The chemical problem at this site was to cover a greasy patch while satisfying the polar groups around it. The target, an NgoFVII family restriction endonuclease or one domain of it, presented aliphatic side chains on strands and a helix, bordered by exposed backbone and charged loops. The binder was a helical miniprotein of 74 residues. All structures and outcomes here are predictions from a structural model, plausible but unverified by measurement.

Target sequence: MRGKVLCGKNLLDRFKYLLSQACSVDIATAWATPGVHLRALRAAADQRVKIRAIVGISGNATDPDALKELNRITAGDLRIVPKGDRLFHPKVYLFKRHNGGTEKRHAWIGSANLTSAGFGGFSNGNEEIILEVDPGEQADALAGWSRERWNHYHMDSPVSEEIRRYTKDWRRNPPH

Starting binder: SRERYREIMEKVVERMQEFLDKFPNFTAKTFELISELADAVARAFNEFKGMDPEEFEEFLEKIFESFEEKFKRS

Predicted starting complex, target first:
Amino acid sequence: MRGKVLCGKNLLDRFKYLLSQACSVDIATAWATPGVHLRALRAAADQRVKIRAIVGISGNATDPDALKELNRITAGDLRIVPKGDRLFHPKVYLFKRHNGGTEKRHAWIGSANLTSAGFGGFSNGNEEIILEVDPGEQADALAGWSRERWNHYHMDSPVSEEIRRYTKDWRRNPPH
Amino acid sequence: SRERYREIMEKVVERMQEFLDKFPNFTAKTFELISELADAVARAFNEFKGMDPEEFEEFLEKIFESFEEKFKRS
């Protein structure tokens, strides 16, 4: 495997660095909450990084405010994994950049959701394990996986309508 | 203490890098196994409080051994 294992409290700084080098980012995570990690994505979007995301809602662990912010950040390129989809386990981030006229993809795969606990902007955040995959055949294979998952989660209704529905359910059944 | 857990985390990173070096040709199937391994290790750290460091290290090694078998079959 071409890459390295990352862990520890500086995950947010590495995220920001990779975002600063990217032209586009594809994200697939089980959950999302508000925090510094979404502000970093917002700053990247303001710098014209194209961002798309697949986010799950199982267990009502995703904060509806994070979905609303992601919908703005992605300019509507957000898809929601319906409850009960057991195939949605990986936490995947794909960073595409141009380097001298060529495209290169770095990939993250590991334990970190798009959550404040996952990115540890404070001393008591989660410990996370991330494999950072260098450009090459493995990163390209993961990009193919991500594209297939995006197509699989095609939405029949607008994402804003799905967010409204989830928000109502979330308020009735908050996470424990 | 936090310093002891930090030393254990550094050992885990090294162990995980050695593990991944043994299986250099990853496929979409093994990406799922990598994610599951990372989740299992991270969960152990995040839920671990008060466990004796030696017992924790033994627990982590059992996780790696379990996943090594899964990787051999993939």

Each trial was built on the best design so far, the baseline, and compared with it.

## Trial 1: L20M/A42K

For the L20M/A42K variant, predicted binding was about unchanged. In the binder's second helix, Lys42 reached further than alanine and made a salt bridge to target Glu128. In the first helix, Met20 kept leucine's contact with target Leu131 but lost Met1. Neither mutation was kept.

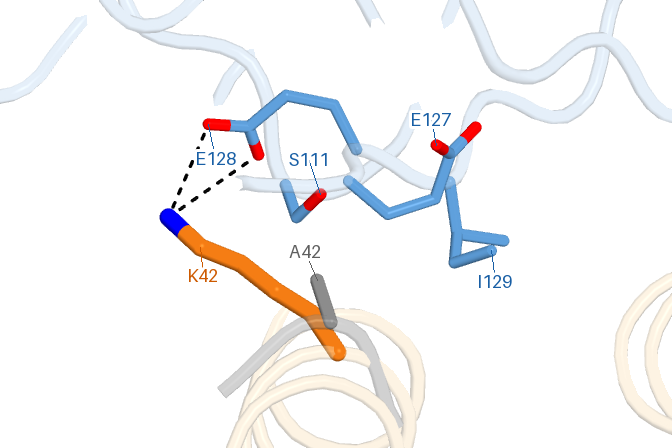
A42K beside target Ser111, Glu127, Glu128 and Ile129, with the old side chain gray, the new one orange and the target's residues blue. Throughout, dashed lines are the polar contacts of just the one model drawn; the discussion ignores those that don't recur across predictions.

## Trial 2: F31R/F45K

Under F31R/F45K, the interface was predicted to become far weaker. In the second helix, Phe31 had rested on target Ile109, Ala141 and Leu142, and Phe45 on Glu127. With both rings replaced by charges, the binder had no reliable placement. Burying charge on a greasy surface was a plausible cause, and the pair was dropped.

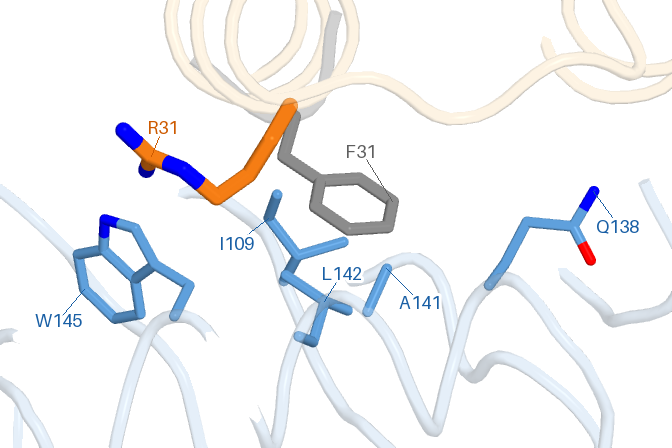
F31R with target Ile109, Ala141, Leu142 and Trp145.

## Trial 3: L20Y/F31W

The prediction for L20Y/F31W against the target was favorable. Tyr20 still met target Leu131, as leucine had, and added packing on Arg2, Gly3 and Gln138, with hydrogen bonds to Gln138 and the Arg2 backbone. Trp31 stayed on target Ile109 and Leu142. Tyrosine's ring and hydroxyl seemed to suit this partly polar edge, though the credit could not be divided. Both mutations entered the baseline.

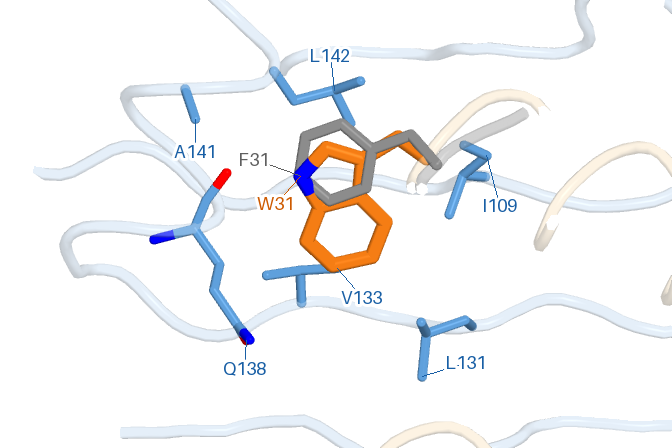
F31W with target Ile109, Leu131, Ala141 and Leu142.

## Trial 4: D21Q

For the D21Q variant, modelled binding deteriorated. Asp21, in the first helix, had formed a salt bridge with target Arg2, whereas the neutral glutamine found no lasting partner. The lost charge pair probably explained the decline, and aspartate stayed.

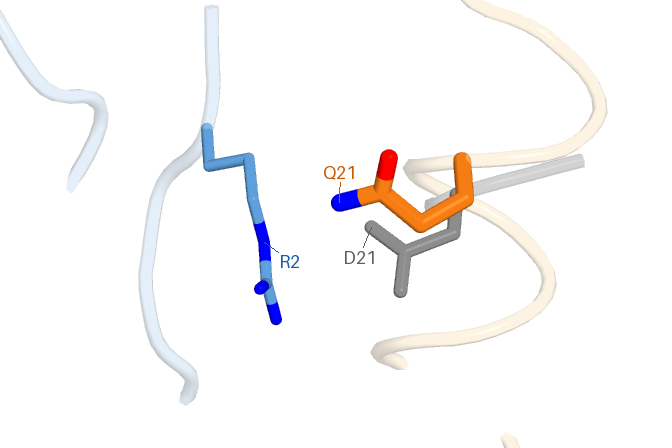
D21Q beside target Arg2.

## Trial 5: Q17D

Under Q17D, the computed interface became much weaker. Gln17, in the first helix, had packed on target Val5 and hydrogen-bonded to the backbone of Gly3 and Val5. The variant could not be placed with confidence. Aspartate is shorter and lacks the amide's hydrogen-bond donor, so it presumably could not pair with that strand. Glutamine was retained.

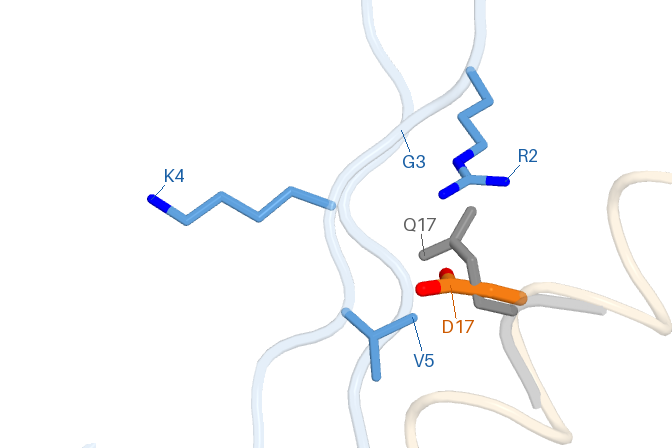
Q17D with target Arg2, Gly3, Lys4 and Val5.

## Trial 6: M9R

M9R was predicted to favor binding. Met9, in the first helix, had lain against target Cys7 and Glu127. Arginine kept the Cys7 packing and made a salt bridge to Glu127, apparently a better match for a spot that was partly greasy and partly acidic. It was carried forward.

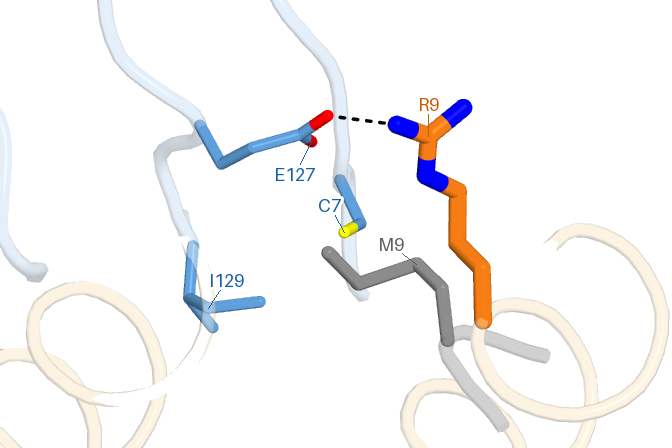
M9R with target Cys7, Glu127 and Ile129.

## Trial 7: F26Y

For the F26Y variant, expected binding stayed about the same. Phe26, in the loop between the first two helices, had packed on target Gln138, which tyrosine only grazed. The added hydroxyl brought no evident benefit, and phenylalanine stayed.

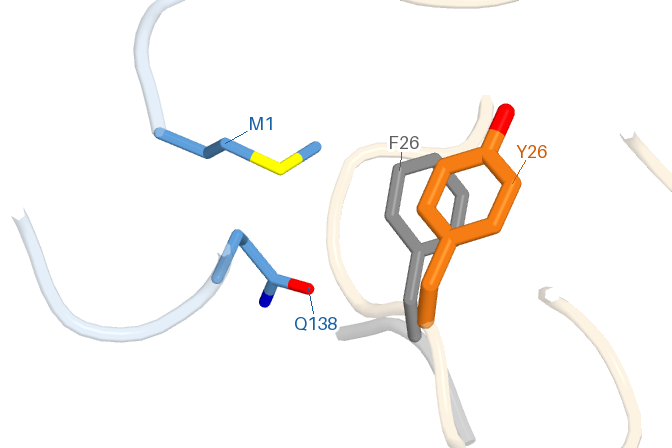
F26Y near target Met1 and Gln138.

## Trial 8: Q17I

Under Q17I, the interface was predicted to weaken. Isoleucine touched target Met1 but gave up glutamine's packing on Val5 and its backbone hydrogen bonds, while binder Tyr20 slipped off target Gly3. Together with Q17D, this suggested that the strand needed an amide with sufficient reach. The mutation was discarded.

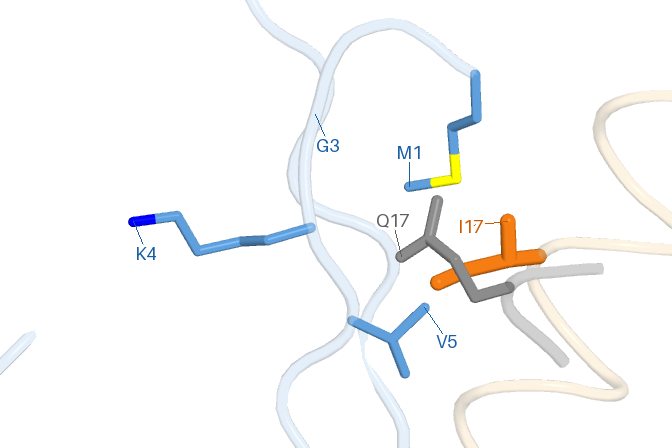
Q17I with target Met1, Gly3, Lys4 and Val5.

## Trial 9: A38L

The computed effect of A38L on binding was favorable. Ala38, in the middle of the second helix, had touched target Gly110 and Ile129. Leucine held both and extended to Ile109, probably filling hydrophobic space that a methyl group had left open. It joined the baseline.

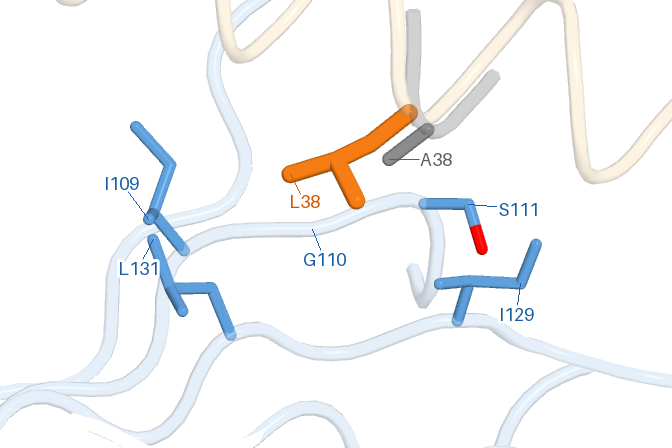
A38L with target Ile109, Gly110, Ile129 and Leu131.

## Trial 10: F45R

For the F45R variant, predicted binding declined. Phe45 had covered target Cys7 and Glu127. Arginine made a salt bridge to Glu127 but left Cys7, and binder Tyr5 lost its hydrogen bond and packing with that glutamate. With binder Arg9 already serving Glu127, another cation was apparently a poor trade for the ring, which stayed.

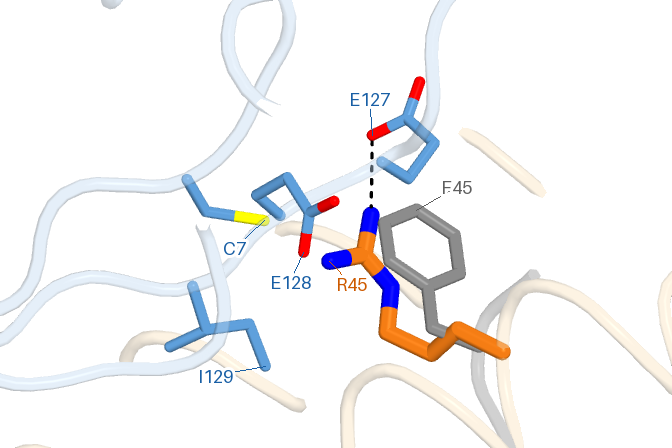
F45R with target Cys7, Glu127, Glu128 and Ile129.

## Trial 11: Y5F/E32F

Under Y5F/E32F, the modelled interface became weaker. Tyr5, in the first helix, had packed on and hydrogen-bonded to target Glu127, and phenylalanine did neither. Position 32, in the second helix, had no stable contact before or after. The missing hydroxyl was the visible suspect, but E32F may also have cost something. Both were dropped.

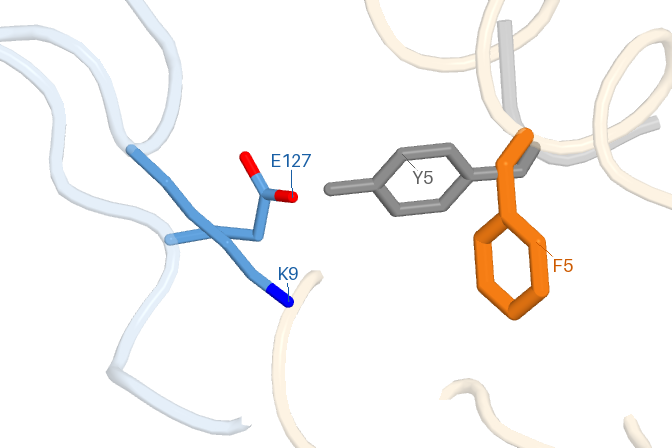
Y5F near target Lys9 and Glu127.

## Trial 12: V13A/M16L

The prediction for V13A/M16L was unfavorable. Both first-helix residues had packed on target Val5. Leu16 still did, and also reached Ile129, but Ala13 only brushed Val5 and Cys7, and binder Phe45 came away from target Cys7. Thinner packing over this strand may have been responsible, and the baseline stood.

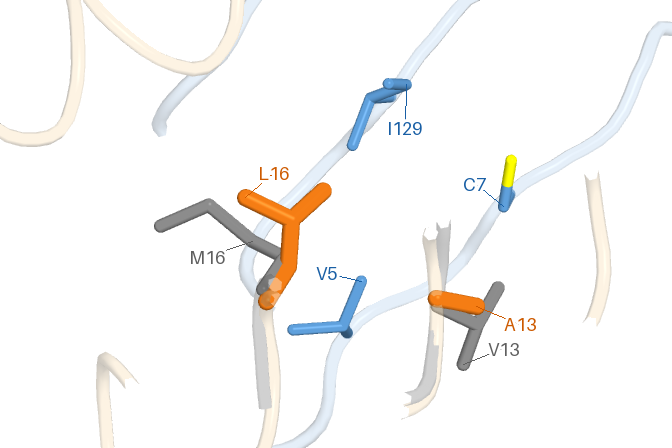
V13A/M16L with target Val5, Cys7 and Ile129.

## Trial 13: Y20L/W31L

For the Y20L/W31L variant, computed binding was essentially unchanged. Leu20 returned to target Met1 and Leu131, giving up tyrosine's hydrogen bond to Arg2. Leu31 kept target Leu142 and gained Trp145, but lost Ile109, Leu131 and Gln138. Binder Gln17 also let go of its strand. The contacts did not explain why these losses cost so little, but the two aromatics were evidently dispensable in this background. Without a gain, the baseline kept them.

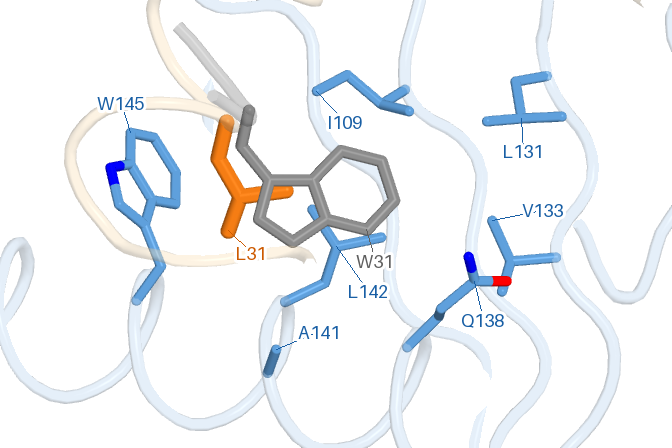
W31L with target Ile109, Leu131, Leu142 and Trp145.

## Trial 14: R15L/D39S

Under R15L/D39S, the interface was predicted to strengthen. Position 15, in the first helix, had no persistent contact either way. In the second helix, Ser39 gave up aspartate's salt bridge to target Lys91 and barely reached Gly110 and Ser111. Binder Phe26, however, gained target Ile109 and Val133, and binder Asn25 settled against target Gln138. The benefit may therefore have come indirectly, from a change in seating. Both mutations were carried forward.

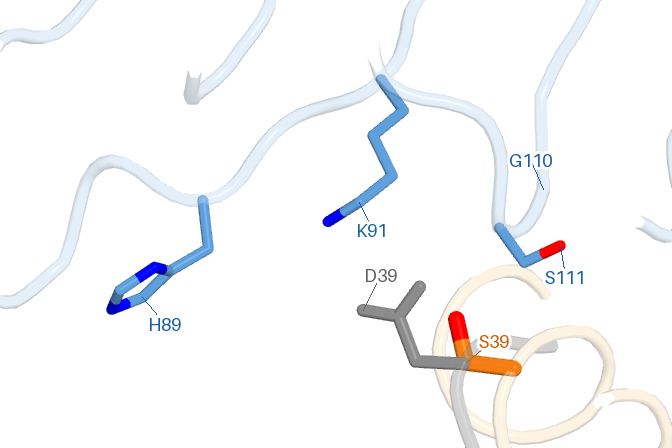
D39S with target His89, Lys91, Gly110 and Ser111.

## Trial 15: E32F/S66E

E32F/S66E was predicted to be strongly unfavorable. Glu32 had only skimmed target Leu87, and neither Phe32 nor position 66, in the third helix, engaged the target steadily. Binder Phe26 lost target Val133 and its backbone hydrogen bond to Gln138, and binder Asn25 also left Gln138. The mutated residues' own contacts could not account for so large a decline. The pair was rejected.

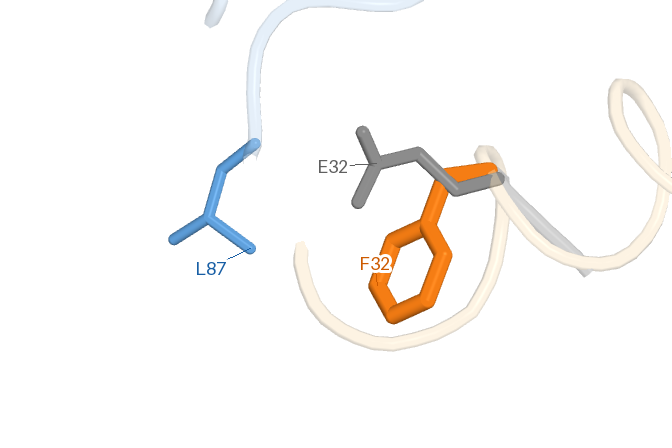
E32F near target Leu87.

## Trial 16: F26P/A28L

For the F26P/A28L variant, modelled binding deteriorated sharply. Phe26 had by now spanned target Ile109, Val133, Gln138 and Leu142. Proline kept only the Gln138 packing and lost the backbone hydrogen bond. In the same loop, Leu28 reached target Trp145 where alanine had grazed Ala141, while binder Trp31 lost target Pro90 and Val92. Proline's small ring and constrained backbone were likely liabilities, although its effect was not isolated. Neither mutation was kept.

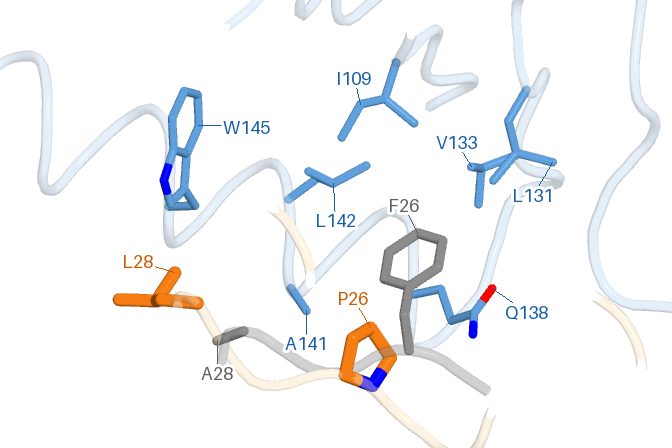
F26P/A28L with target Ile109, Val133, Gln138, Leu142 and Trp145.

## Trial 17: M16A/W31L

Under M16A/W31L, the computed interface became far weaker. Ala16 still touched target Val5. Leu31 kept target Ile109, Leu142 and Trp145 but lacked tryptophan's reach to Pro90 and Val92, and binder Phe26 lost its hydrogen bond to target Gln138. Since W31L had been tolerated alongside Y20L, the cause could have been the loss of bulk at 16, a greater reliance on tryptophan in this baseline, or both. The baseline was retained.

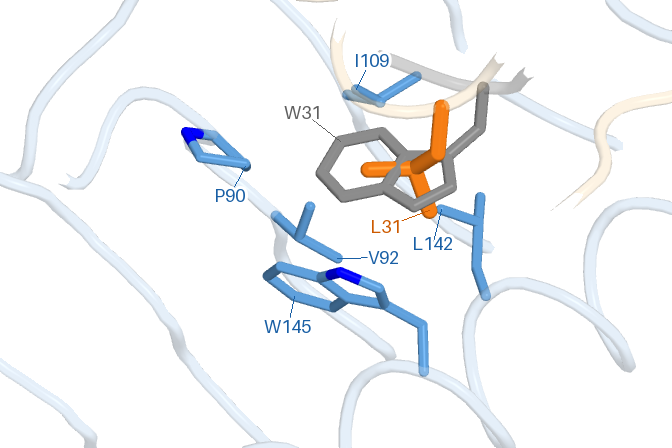
W31L with target Pro90, Val92, Ile109, Leu142 and Trp145.

## What the target wanted

The best design came from trial 14 and carried M9R/R15L/L20Y/F31W/A38L/D39S. Its interface was modelled with confidence, and its predicted binding was far better than the starting binder's.

Final binder: SRERYREIREKVVELMQEFYDKFPNFTAKTWELISELLSAVARAFNEFKGMDPEEFEEFLEKIFESFEEKFKRS

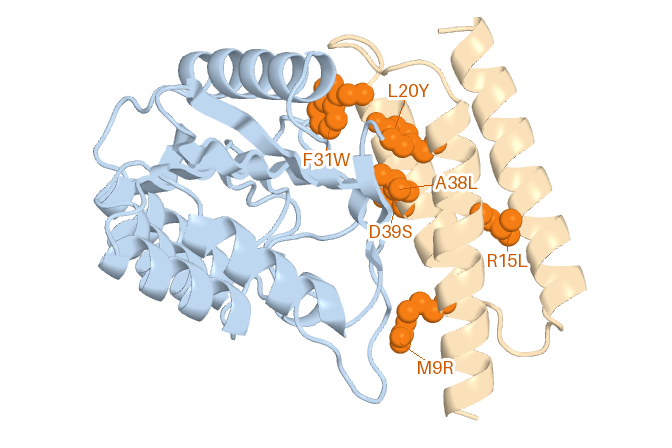
The final complex, with the target pale blue, the binder pale orange and side chains that differ from the start as orange spheres.

The predictions favored substantial hydrophobic side chains at binder positions 26, 31 and 38, over the target surface around Ile109, Leu131 and Leu142. Binder Val13 and Met16 covered target Val5, with Tyr20 further along the same strand, although leucines at 20 and 31 together did about as well as the aromatics in one background.

At the rim, the predictions favored specific polar partners from the binder: Gln17 for the backbone of target Gly3 and Val5, Asp21 near target Arg2, and Arg9 and probably Tyr5 for target Glu127, with the ring of binder Phe45 alongside.

They argued against replacing Gln17, neutralizing Asp21 or putting a cation at 45. On the evidence of paired mutations only, they also disfavored charge at 31, proline at 26, alanine at 13 or 16 and phenylalanine at 32. A salt bridge was no guarantee of predicted gain: it appeared to pay when the surrounding packing survived, as with binder Arg9, and not when it displaced a useful ring.